# Minibinder variants against CobU

The target is the bifunctional adenosylcobalamin biosynthesis protein CobU.

Target sequence: MGRLVVVTGGARSGKSSFAEKLAKDCNCDVVYIATSIPFDDEMRARIKKHVDQRPSYWKTIEVYKDMDKHLANEKSEHVAFLLDCITIMITNLMLDTPLDWDKASNEEIDGVEAGIKMEMEKLLKAIKDKGTTFILVTNEIGMGIVPENRLSRIFRDIAGRINQMLAKAADEVYLCVSGIPVKIK

Starting binder sequence: MTLKEAQEKFYEVAKEGDSENSKKLAKITKEGPLEGLVLFQHLAFKYDILVSVGKDDPELKPAKKTRENFKKLEKVAKELEKAIKEEEKKNQ

All structures and outcomes here are model predictions, untested by experiment.

## The binder loop along target Arg46

Between the starting design and a candidate with K55E and E59H, neither is predicted to be the better binder. Binder Glu55 forms a salt bridge with target Arg12, which Lys55 only grazes. Binder His59 adds contact with target Ile47 and His50 but loses a backbone hydrogen bond to target Arg46. The starting design remains the running best.

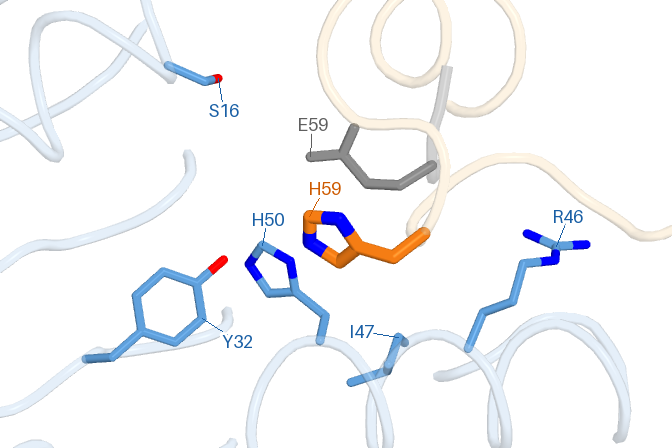
E59H, with the old side chain in gray, the new one in orange, and target residues including Arg46, Ile47 and His50 in blue. Each close-up shows one of several predicted models, with close polar atoms joined by dashes; some don't hold up in repeat predictions, and the text doesn't count them.

If P62N goes ahead, the running best is expected to remain the better binder. Binder Pro62 only brushes target Phe39, Asp40 and Arg46, and the candidate cannot be placed reliably on the target. Proline's rigidity may help shape the loop.

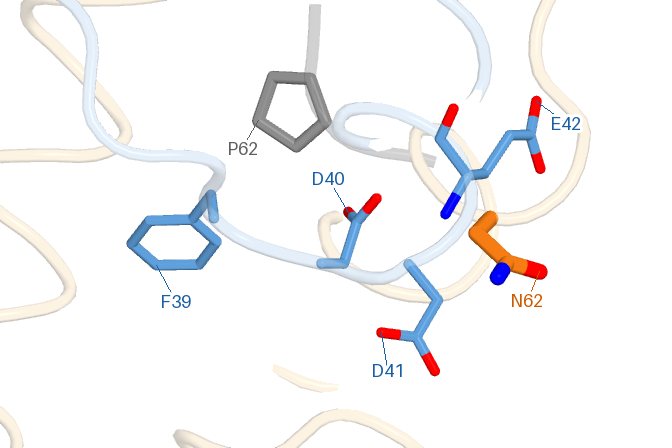
P62N laid onto the earlier design's pose, near target Phe39, Asp40, Asp41 and Glu42.

## Target Trp101 and the acidic site at target Asp84

If you make H42N, predicted binding goes up. Binder His42 rests against target Leu95. Asn42 keeps that contact, reaches target Pro98, and hydrogen bonds to target Trp101 and the backbone of target Leu99, so the small amide appears to suit this loop. The edit is carried forward.

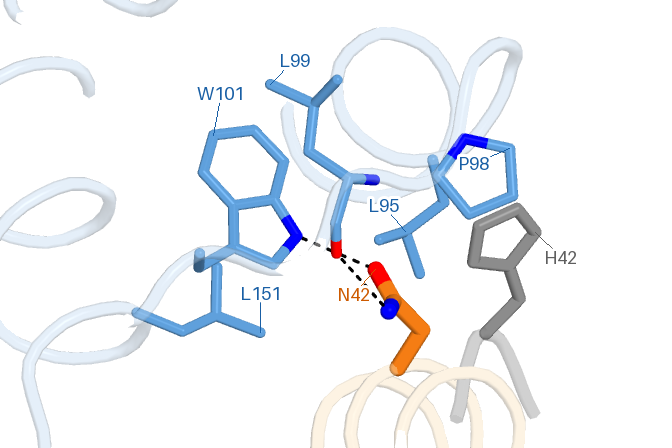
H42N beside target Leu95, Pro98, Leu99 and Trp101.

Introduced together, L34D and D57K are a predicted improvement for binding, and both are kept. Binder Asp57 sits near the like charge of target Asp84, whereas Lys57 forms salt bridges with target Glu20 and Asp84 and hydrogen bonds to target Tyr32, despite nearby target Arg54. Binder position 34 loses only a faint contact with target Asp100. The charge reversal is a plausible explanation, but neither edit is tested alone.

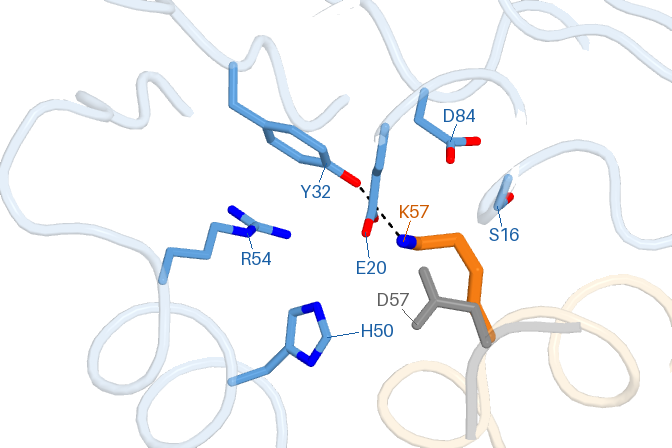
D57K among target Glu20, Tyr32, Arg54 and Asp84.

## The hydrophobic patches and their polar rim

Binder edits F45Y and L60F together probably give a much worse binder. Binder Phe45 lies against target Thr91, Leu95, Leu151 and Phe155, while Tyr45 leaves the first two and gains target Ser152. Binder Phe60 meets the same target residues as Leu60, but binder Glu59 loses its backbone bond to target Arg46. Either the added hydroxyl or the bulkier loop residue could be responsible.

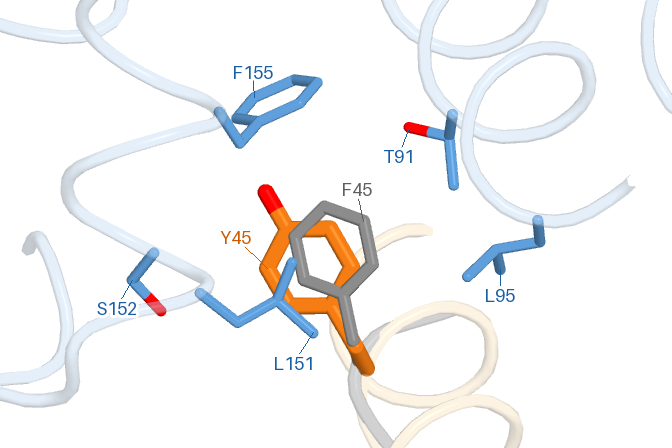
F45Y with target Thr91, Leu95, Leu151, Ser152 and Phe155.

In the computational screen, N21H with A63S is predicted to leave binding about unchanged. Binder His21 sits more fully against target Phe39 than Asn21 does, and binder Ser63 adds a side-chain hydrogen bond to target Asp40. The extra contacts bring no evident benefit, and neither edit is kept.

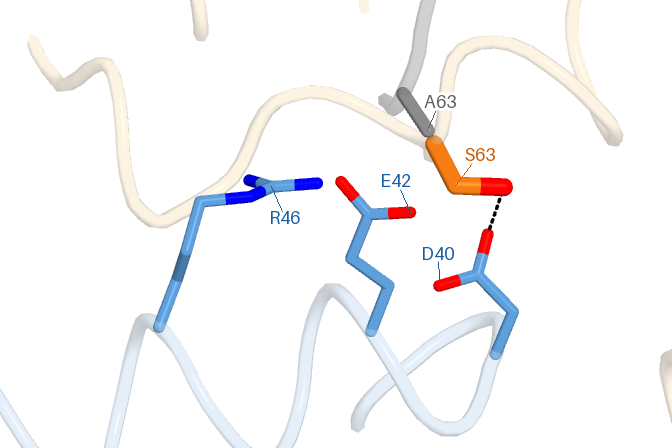
A63S near target Asp40, Glu42 and Arg46.

Of the running best and the candidate with K46R, E59R and E81D, neither is predicted to bind better. Binder Arg46 keeps target Leu95 but leaves target Phe39 and Thr91. Binder Arg59 trades a backbone bond to target Arg46 for hydrogen bonds to target Tyr32 and His50, close to the positive target Arg54. Binder Asp81 no longer approaches the like charge of target Asp102, while binder Asp56 loses its salt bridge to target Lys15. Gains and losses may cancel, and the running best stands.

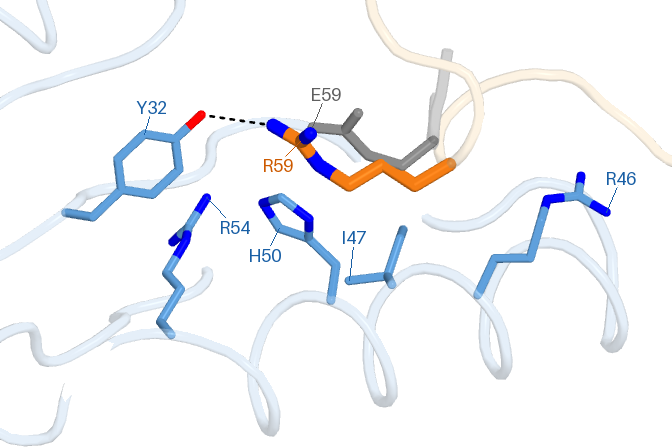
E59R with target Tyr32, Arg46, His50 and Arg54.

If the reversal N42H goes ahead, the running best is expected to be the better binder. His42 here retains asparagine's hydrogen bonds to target Leu99 and Trp101 and adds packing, so local contacts do not explain the decline. Elsewhere, binder Leu60 loses touch with target Ser36.

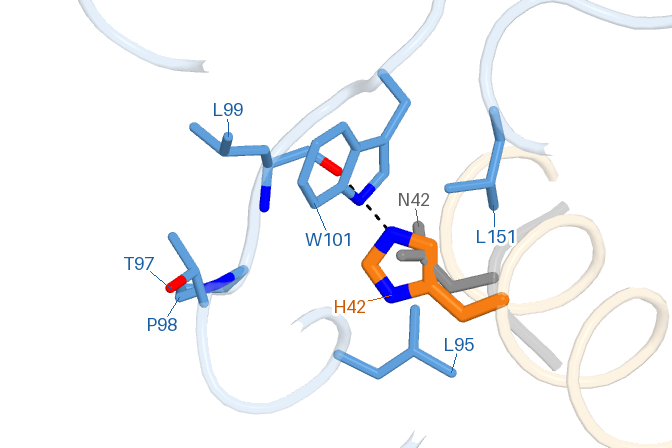
N42H beside target Leu95, Pro98, Leu99 and Trp101.

If you make V53F, K55D and E59Y, modelled binding goes down. Binder Phe53 exchanges valine's contact with target Ile88 for target Thr87, Asn139 and Ile141. Binder Asp55 pairs with target Arg12, and binder Tyr59 hydrogen bonds to target His50. However, binder Phe45, Leu50 and Asp56 lose interactions with target Leu95, Phe39 and Arg12, respectively, suggesting that the new contacts displace useful ones.

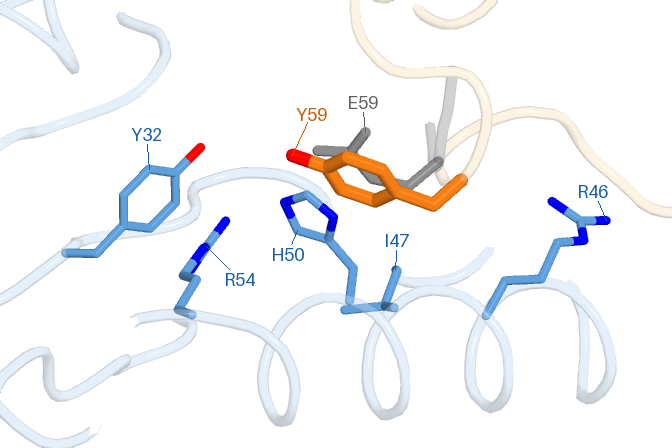
E59Y with target Arg46, Ile47 and His50.

Introduced alone, Q41I is a large predicted setback for binding. Binder Gln41 only skims target Asp102 and Leu151, and no dependable bound arrangement emerges for Ile41. Contacts cannot explain the drop, though a branched nonpolar side chain may suit this partly acidic edge poorly.

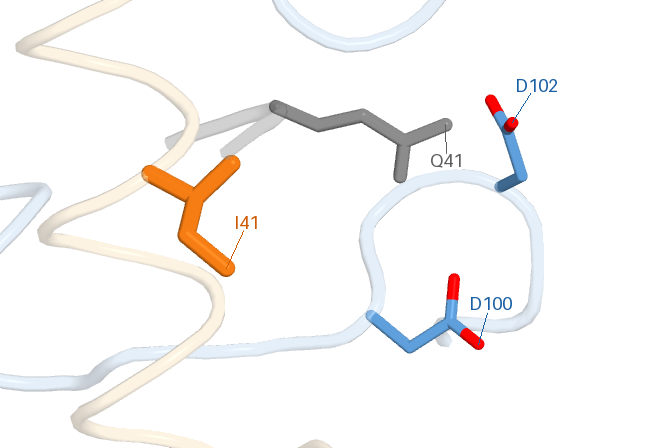
Q41I laid onto the earlier design's pose, near target Asp100 and Asp102.

The candidate with L60S and A63K is predicted to be a much worse binder. Binder Leu60 nestles against target Ser36, Met43 and Ile47, while Ser60 hardly reaches the first two. Binder Lys63 preserves alanine's backbone bond to target Asp40. Lost hydrophobic packing is a likely cause, although the edits are not separated.

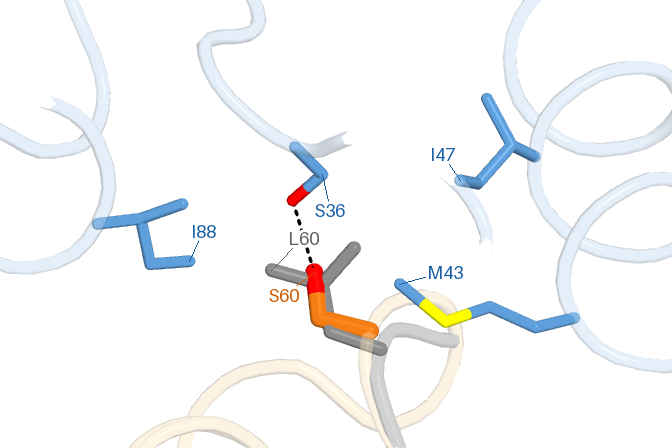
L60S with target Ser36, Met43, Ile47 and Ile88.

## Binder helix 3 and the neighbouring loops

In the screen, N42H, K46R and K61R together are predicted to strengthen binding, and all are carried forward. Binder His42 gains target Pro98 but gives up the hydrogen bond to target Trp101. Binder Gln41 now lies against that tryptophan and bonds to its backbone and to target Asp100. Binder Arg46 swaps contact with target Thr91 for a hydrogen bond to target Asn92, and binder Arg61 retains the backbone bond to target Arg46. Since N42H alone is unfavorable, the gain presumably depends on one or both arginines or on the combination.

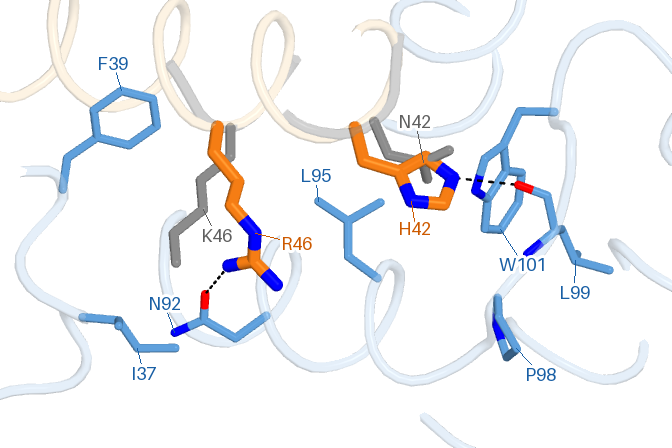
N42H and K46R with target Phe39, Asn92, Leu95, Pro98 and Trp101.

Of the running best and the candidate with L37Y, K55E and A77G, the better predicted binder is the running best. Binder Glu55 gains a salt bridge to target Arg12 but leaves target Ala11. Binder Tyr37 merely grazes target Asp102, and binder Gly77, with no lasting target contact, may loosen its helix. Binder Gln41 also loses target Asp100 and Trp101.

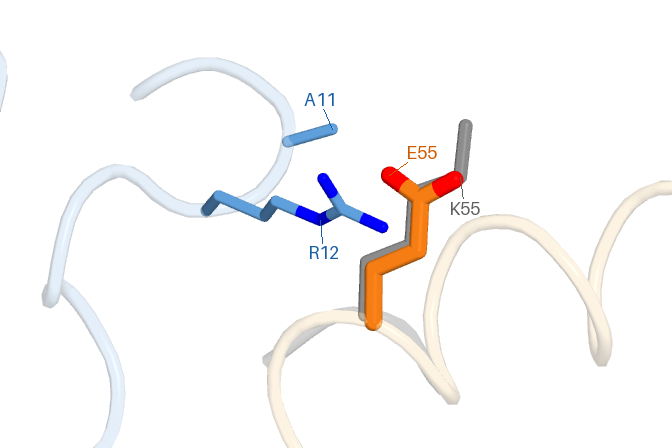
K55E beside target Ala11 and Arg12.

If P58Q and L60T go ahead, the running best is expected to be the better binder by far. Binder Gln58 keeps proline's backbone bond to target Arg46, but binder Thr60 reaches only target Met43, losing target Ser36 and Ile47. Binder Gln41 again releases target Asp100 and Trp101. A small polar residue may underfill the leucine's site, and losing proline could add flexibility.

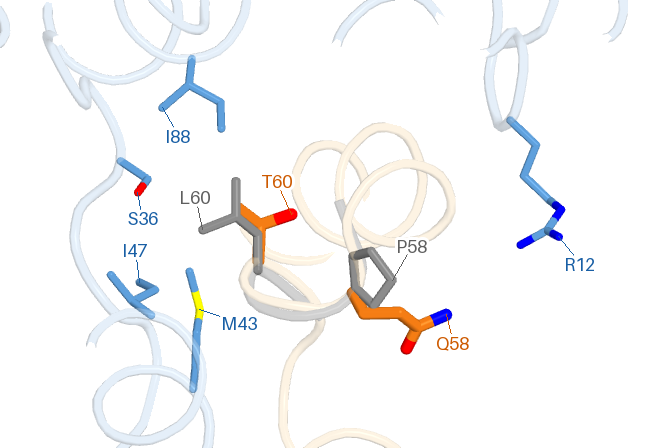
L60T and P58Q with target Arg12, Ser36, Met43 and Ile47.

If you make L43V and D56A, predicted binding falls sharply. Binder Val43 still touches target Phe39, as Leu43 does. Binder Asp56 hydrogen bonds to the backbone of target Arg12 and Ser13 and pairs with target Lys15, whereas Ala56 only brushes target Ala11. Backbone amides beside a lysine make a natural site for a negative charge, so removing the carboxylate plausibly contributes.

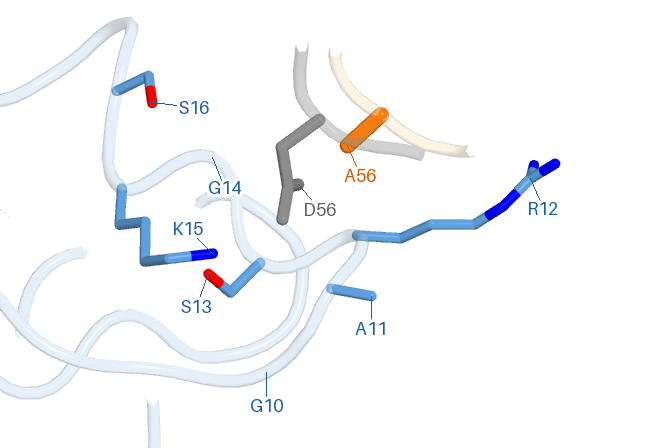
D56A against the target loop from Gly10 to Ser16.

Introduced into the running best, Q41M is a predicted setback for binding. Binder Gln41 hydrogen bonds to target Asp100, Asp102 and the backbone of target Trp101, while Met41 makes only glancing contact with target Asp102 and Leu151. Together with Q41I, this suggests that the position needs a polar side chain.

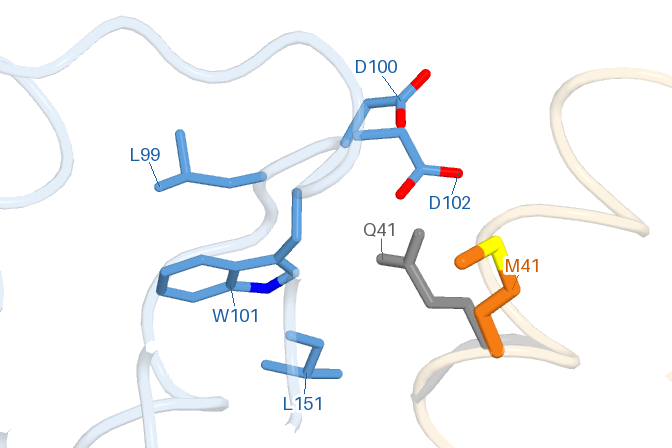
Q41M near target Asp100, Trp101, Asp102 and Leu151.

## The surfaces at target Phe39 and Phe155

L50K with P62V is expected to give a much worse binder. Like Leu50, binder Lys50 contacts target Phe39 and Met43, and it adds hydrogen bonds to target Ser36 and the backbone of target Ile37. Binder Val62 touches the target only lightly, and binder Leu43 loses target Phe39. Placing a charge among hydrophobic residues, removing the loop proline, or both may outweigh the new bonds.

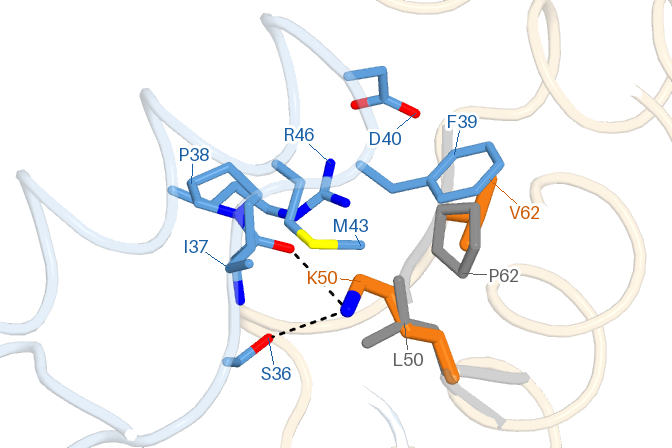
L50K and P62V with target Ser36, Ile37, Phe39 and Met43.

In the screen, I49F is predicted to weaken binding greatly. Binder Ile49 rests on target Phe155, and Phe49 also reaches target Thr87, Ile88 and Thr91. Meanwhile, binder Gln41 loses target Asp100 and Trp101. The larger ring may shift the helix, gaining local contact at the expense of overall fit.

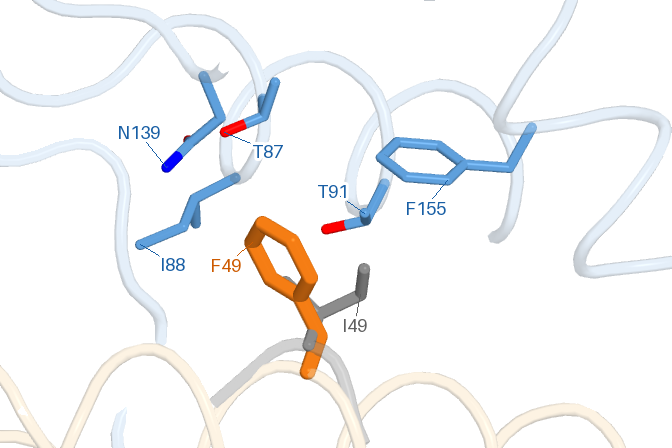
I49F among target Thr87, Ile88, Thr91 and Phe155.

## The whole interface

The best design overall carries L34D, K46R, D57K and K61R, with binder position 42 back at histidine. It is predicted to bind far better than the starting design.

Final binder sequence: MTLKEAQEKFYEVAKEGDSENSKKLAKITKEGPDEGLVLFQHLAFRYDILVSVGKDKPELRPAKKTRENFKKLEKVAKELEKAIKEEEKKNQ

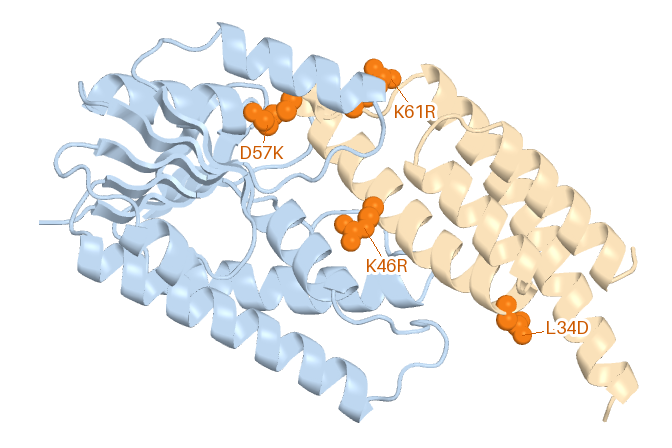
The final complex, with the target in pale blue, the binder in pale orange, and side chains that differ from the start as orange spheres.

The predictions favor a hydrophobic center of closely matched size: binder Phe45 and Ile49 on target Phe155, binder Leu50 on target Phe39 and Met43, binder Val53 on target Ile88, and binder Leu60 on target Met43 and Ile47.

Around it, they favor an acid at binder position 56 for target Lys15, lysine at binder position 57 for target Glu20 and Asp84, and glutamine at binder position 41 for the loop around target Trp101. Binder Pro62 is best retained. Binder position 42 prefers asparagine as a lone edit, but histidine works alongside binder Arg46 and Arg61.

They disfavor nonpolar residues at binder position 41 and an aromatic ring at 49. Less certainly, because those edits come in combinations, they disfavor extra bulk at binder positions 45, 53 and 60, small polar residues at 60, and a charge at 50. Added contacts alone do not reliably improve predicted binding.